Target, DUF3703 domain-containing protein: MNHDDGSTLTARILEELTLSDLLVESGDLNLAFHHLERAHVLGQASTYQHTRIHWRMLKIAVKQHSAREIWGQIIRIIGASTKTPFGIYPKGNTGRADVWFFKTMPIPEDLQKILAGK

Starting nanobody binder, numbered sequentially: QVQLVESGGGMVQPGGSLRLSCAASGFTSSSDDMSWVRRAPGKGPEWVSVIMDSSGSTSYADSVEGRFTISRDNAKNTLYLQMNSLKPEDTALYYCARLPSEGIFETDYWGQGTQVTVSS

Predicted structure:
Amino acid sequence: MNHDDGSTLTARILEELTLSDLLVESGDLNLAFHHLERAHVLGQASTYQHTRIHWRMLKIAVKQHSAREIWGQIIRIIGASTKTPFGIYPKGNTGRADVWFFKTMPIPEDLQKILAGK
Amino acid sequence: QVQLVESGGGMVQPGGSLRLSCAASGFTSSSDDMSWVRRAPGKGPEWVSVIMDSSGSTSYADSVEGRFTISRDNAKNTLYLQMNSLKPEDTALYYCARLPSEGIFETDYWGQGTQVTVSS
């Protein structure tokens, strides 16, 4: 059993991504998106993870036929790839299109524990 | 093409052990993160464990920590899950999943799953 702090955070992000993918396959698109919101909170400090998470959100938005979410995620992919390397990201933000791009939000308690253990 | 074939499931009494295998083809399993996920009847999926490509570091869900061990045999391109002290609540369809460690646009892959049933 290994609890390396960096590996633990990455593992929790991968947990959410895997669960999201399985839920997409079963047609549970809203719950799949919820797992991506959790992944976004955990991974927005990493340019790679932040951008990848928004790409997955975009794919779900296309399946949902939501023009607002599609457009919002395209903008957020650009923002994640250009701003995250400079540390410009709002902590706790879920990444949904109906949340203001720079809005900070309270981090859920279970995710606070993961982030504190990094 | 990427393929994942799970095996090793079956019926076992509470307290028993099983070892699940996941044969990978179409990619080198050591180059990607690999995971076990399970789905119990009538429930949503539950993540079980992950082993990471770069360090071999492992992580487990709280519900299985101390009882399950994930490992990988790179020579055989095979992922394992050793399950000890099995409980009825471990009854589920177990999937092996490949998680891309590279590429923003890469997709996950998983197999058809292997059934584990823990009952007397």

All structures and binding effects here are predicted by computation, not measured.

## Round 1: CDR2 pair

Binder M52 lies against target S7, T10 and A11, while binder S59 grazes A11. What follows from M to N at position 52 and S to I at 59?

Prediction: The design ranks worse. No reliable pose emerges to explain why.

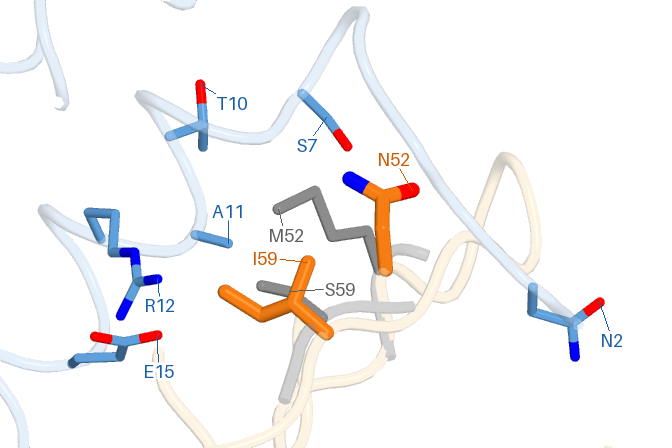
M to N at 52 and S to I at 59 (old gray, new orange), with target S7, T10 and A11 (blue). In every panel, a dashed line is a polar contact in that particular model; the text follows the consensus of the predictions, so the two can differ.

## Round 2: Position 57

Binder S57 only brushes target S7. Does S to G at position 57 matter?

Prediction: It is harmless, but not kept. Glycine makes no lasting contact, and the serine probably contributes little.

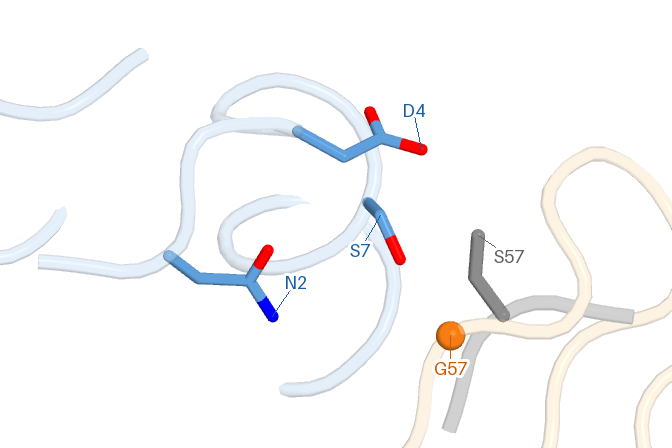
S to G at 57, with target S7.

## Round 3: Position 108

Binder D108 forms a salt bridge with target R56 but sits against the target's negative D21. How does D to L at position 108 fare?

Prediction: It ranks better and becomes the baseline. Leucine meets target T18, D21 and L22, its backbone hydrogen-bonding to D21, while binder E106's backbone bonds to R56. Less repulsion and more nonpolar contact probably outweigh the lost bridge here.

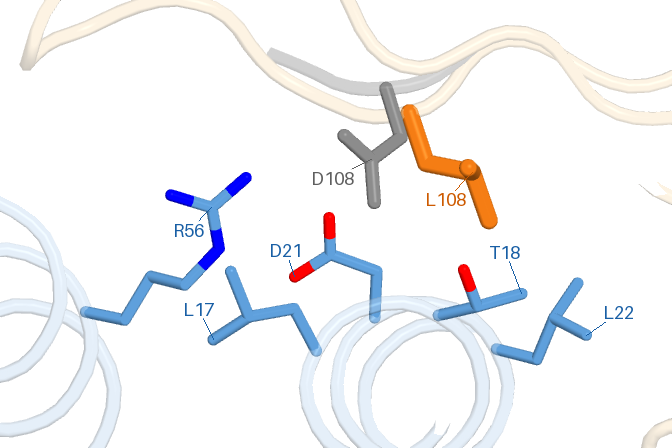
D to L at 108, with target D21, L22 and R56.

## Round 4: Positions 101 and 103

Binder S101 and G103 make backbone hydrogen bonds to target Y48. What about S to E at position 101 and G to I at 103?

Prediction: The pair scores level with the baseline, which stays. Binder I103 covers target Y48, T51, R52 and W55, but mostly takes over contacts from binder I104, suggesting little net gain.

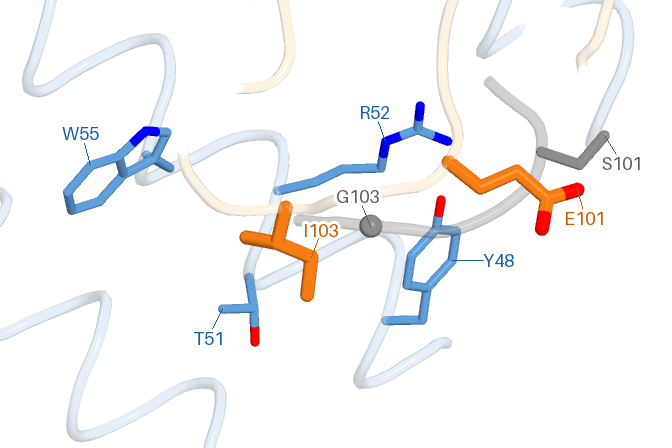
S to E at 101 and G to I at 103, with target Y48.

## Round 5: CDR2 and CDR3

Binder M52 touches the target's S7–L14 stretch, L99 its L14 and L17, I104 its Y48, T51 and R52, and L108 its T18, D21 and L22. What comes of M to F at position 52, L to A at 99, I to F at 104 and L to Y at 108?

Prediction: The design scores far below the baseline. With no dependable pose, no single substitution can be blamed.

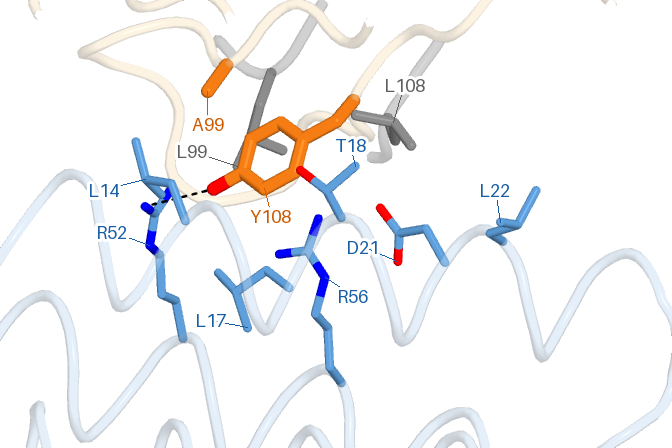
L to A at 99 and L to Y at 108, with target L14 and D21.

## Round 6: Position 52

Binder M52 rests on target S7, T10, A11 and L14. What does M to K at position 52 do?

Prediction: It is very harmful, leaving no reliable pose. This uncharged helical patch probably cannot compensate for burying lysine's charge.

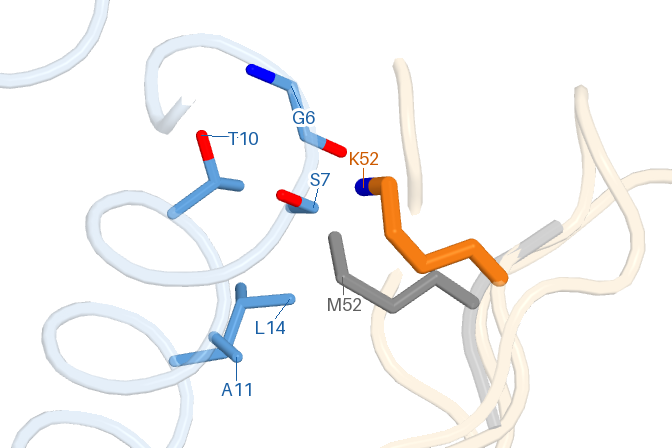
M to K at 52, with target A11 and L14.

## Round 7: Position 33

Binder D33 contacts target L14. How does D to I at position 33 rank?

Prediction: It ranks worse. Isoleucine still touches L14, so the contacts leave this unexplained.

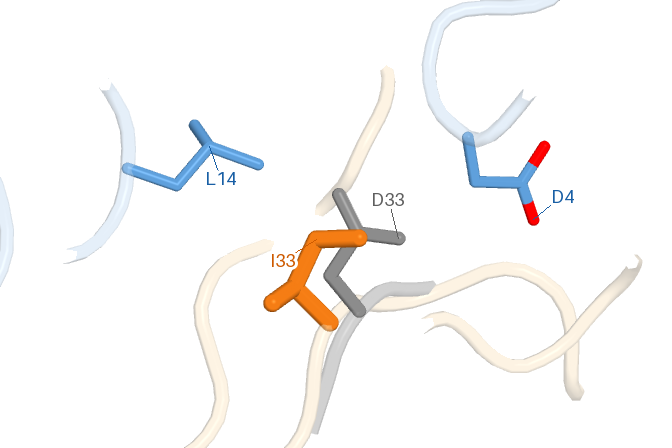
D to I at 33, with target L14.

## Round 8: Across the loops

Binder M52 and L99 share target L14, S59 skims target A11 and R12, and G103 bonds to target Y48. What about M to L at position 52, S to G at 59, L to N at 99 and G to R at 103?

Prediction: Together they are harmful. Binder L52 loses target A11, N99 loses target L17, and R103 loses the Y48 bond. These losses may outweigh a new hydrogen bond from binder S55 to target S7.

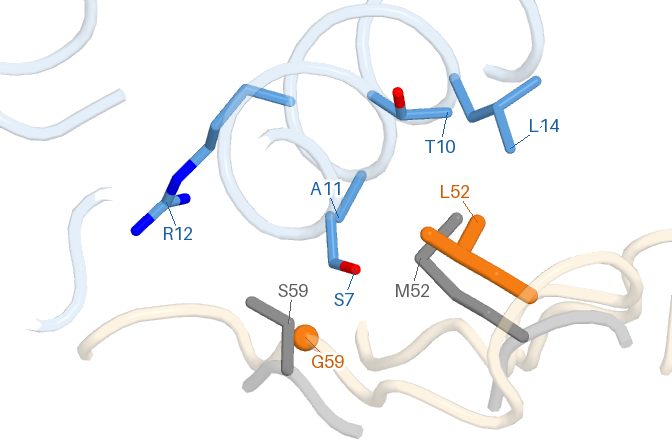
M to L at 52 and S to G at 59, with target A11.

## Round 9: Positions 103 and 104

Binder G103 bonds to target Y48, and I104 leans on target Y48, T51 and R52. What follows from G to D at position 103 and I to P at 104?

Prediction: The pair scores above the baseline and replaces it. The bond at 103 goes, and proline retains Y48 and R52. Backbone hydrogen bonds appear from binder F105 to target W55 and binder Y60 to target R12. Proline may steady the loop, though its effect is not isolated.

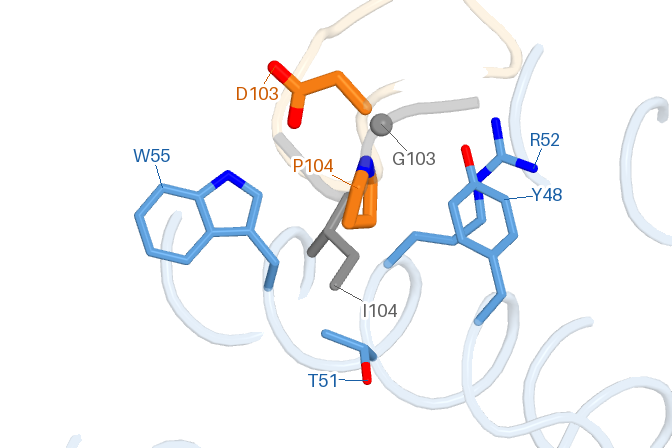
G to D at 103 and I to P at 104, with target Y48 and R52.

## Round 10: Positions 52 and 107

Binder M52 covers target S7, T10, A11 and L14, while T107 grazes target D21, R56 and K59. How do M to R at position 52 and T to D at 107 fare?

Prediction: They rank worse. Binder D107 forms a salt bridge with K59, but arginine retains only T10. As with lysine, charge at 52 is the likely problem.

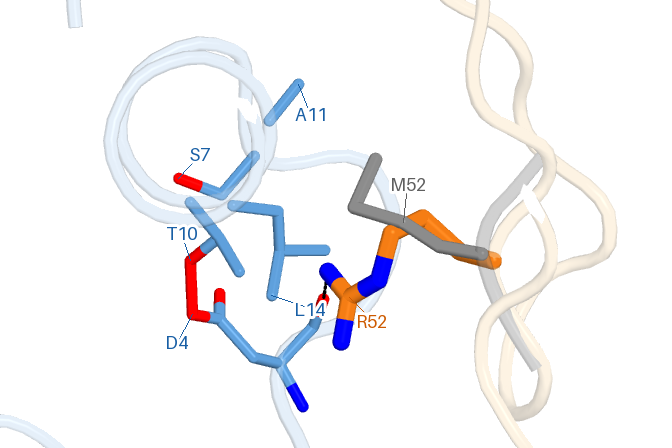
M to R at 52, with target T10.

## Round 11: Along CDR3

Binder D103 brushes the target's Y48, E106 bonds to its R56, T107 skims its K59, and L108 meets its T18, D21 and L22. What about D to N at position 103, E to D at 106, T to D at 107 and L to M at 108?

Prediction: The set is helpful and becomes the baseline. Binder D107 pairs with K59, M108 lies along target L17, T18 and D21, and binder W110 hydrogen-bonds to D21. These gains plausibly outweigh the lost R56 bond.

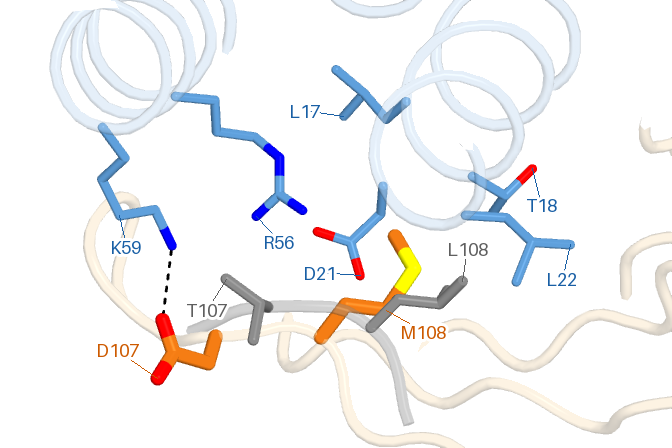
T to D at 107 and L to M at 108, with target D21 and K59.

## Round 12: Positions 52 and 106

Binder M52 spans target S7 to L14, and D106 lightly touches target R56. Do M to I at position 52 and D to Q at 106 matter?

Prediction: They are harmless, and the baseline stays. Isoleucine keeps target S7, T10 and A11, binder V50 picks up L14, and glutamine's backbone bonds to R56. Nonpolar coverage seems preserved.

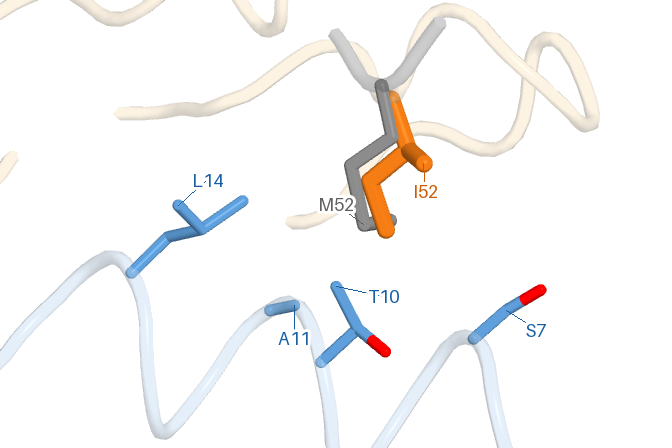
M to I at 52, with target A11 and L14.

## Round 13: Both loops

Binder S59 grazes the target's A11, S101 bonds to its Y48, P104 meets its Y48, T51 and R52, and M108 its L17, T18 and D21. What comes of S to W at position 59, S to V at 101, P to I at 104 and M to R at 108?

Prediction: The design ranks far worse. Tryptophan adds contacts and arginine forms a salt bridge with D21, but binder W110 loses its D21 bond. Arginine also nears target R56, suggesting repulsion.

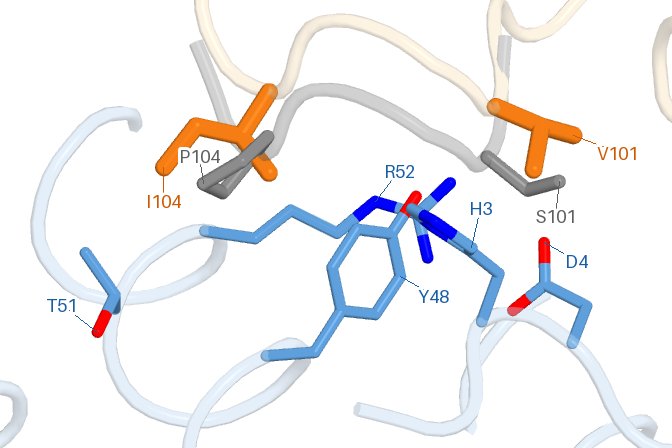
S to V at 101 and P to I at 104, with target Y48.

## Round 14: Positions 101 and 108

Binder S101 bonds to target Y48, and M108 contacts target L17, T18 and D21. What about S to F at position 101 and M to R at 108?

Prediction: The pair scores far below the baseline. The backbone bond at 101 survives, while arginine again nears target R56 and binder W110's bond disappears. Arginine is the likelier cause, though never tested alone.

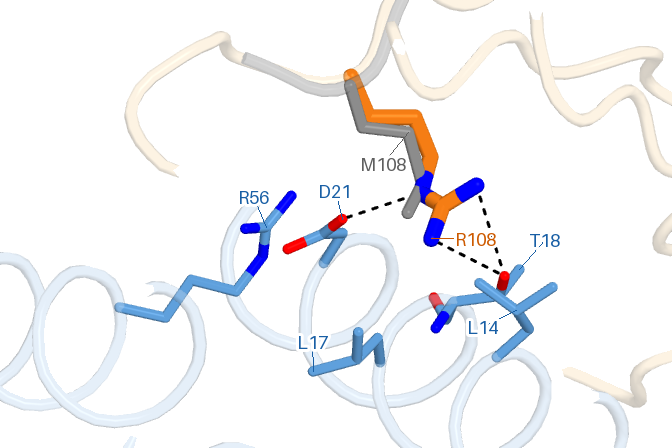
M to R at 108, with target D21 and R56.

## Round 15: Positions 59 and 104

Binder S59 skims target A11, and P104 nestles against target Y48, T51 and R52. How do S to K at position 59 and P to N at 104 rank?

Prediction: They rank far worse. Lysine gains target T8, but asparagine makes only a backbone bond to Y48. Losing proline's packing may be the main cost.

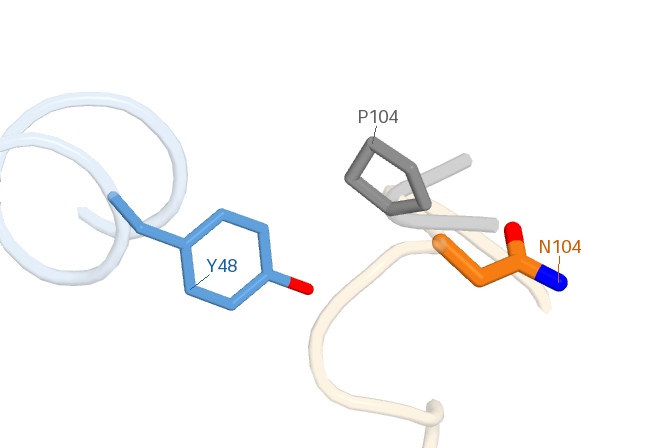
P to N at 104, with target Y48 and the old binder overlaid on the new pose.

## Round 16: Positions 103 and 108

Binder N103 brushes target Y48, and M108 meets target L17, T18 and D21. What follows from N to G at position 103 and M to D at 108?

Prediction: The ranking hardly moves, and the baseline stays. Aspartate again sits near D21, a repulsion perhaps offset by its bridge to target R56 and new contacts from binder V37, L99 and P100.

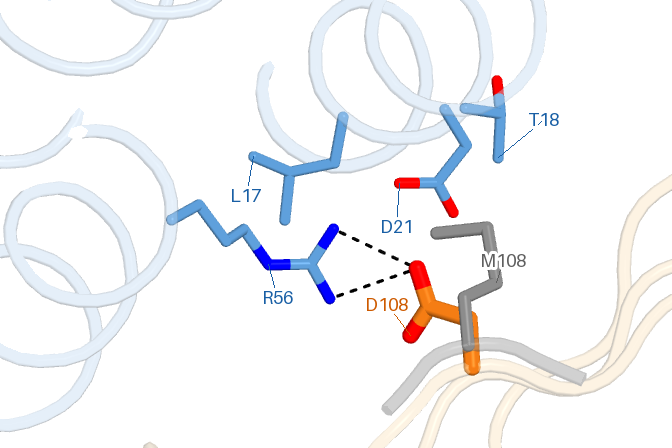
M to D at 108, with target D21 and R56.

## Round 17: CDR1 and CDR3

Binder S35 grazes the target's T18, S101 and E102 touch its Y48, and F105 meets its T51 and W55. What about S to E at position 35, S to D at 101, E to D at 102 and F to Y at 105?

Prediction: The set is harmful. Binder E35 hydrogen-bonds to T18 and tyrosine keeps phenylalanine's contacts. Binder M108 loses target L17 and W110 its bond to target D21, which may explain the drop.

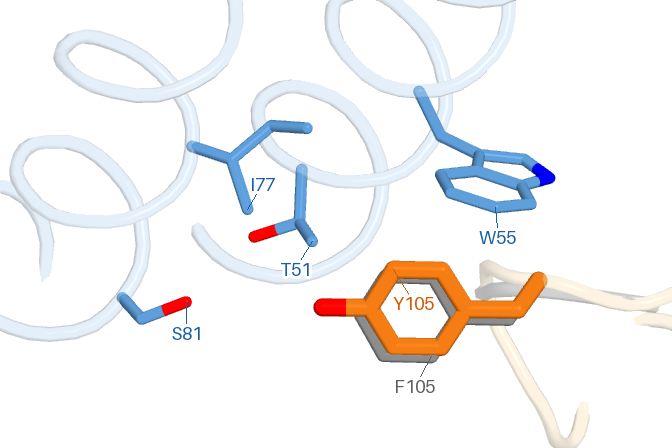
F to Y at 105, with target T51 and W55.

## What the predictions favor

The best design carries the substitutions of rounds 3, 9 and 11 and ranks far above the start: QVQLVESGGGMVQPGGSLRLSCAASGFTSSSDDMSWVRRAPGKGPEWVSVIMDSSGSTSYADSVEGRFTISRDNAKNTLYLQMNSLKPEDTALYYCARLPSENPFDDMYWGQGTQVTVSS

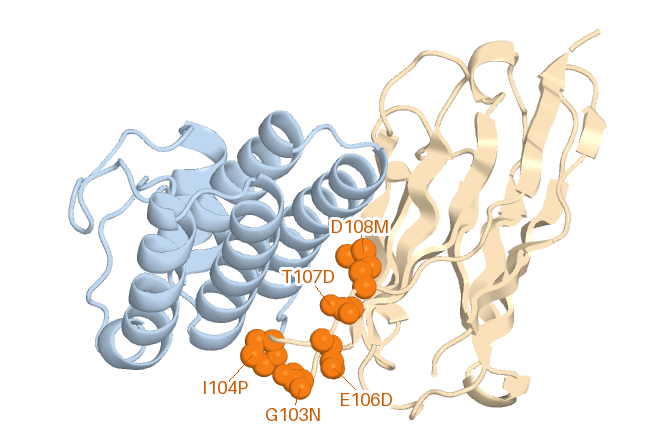
The final complex, with the target pale blue, the binder pale orange and changed side chains as orange spheres.

The predictions favor nonpolar coverage of the target's S7–L23 helix, supplied by binder P45, W47, V50 and W110, methionine or isoleucine at 52, and methionine or leucine at 108, where aspartate is tolerable in some settings. They also favor binder P104 and F105 against target Y48, T51, R52 and W55, and an aspartate at 107 facing target K59, although these preferences come from combined substitutions.

They disfavor positive charge at binder positions 52 and 108, isoleucine at 33 and, less certainly, asparagine at 104.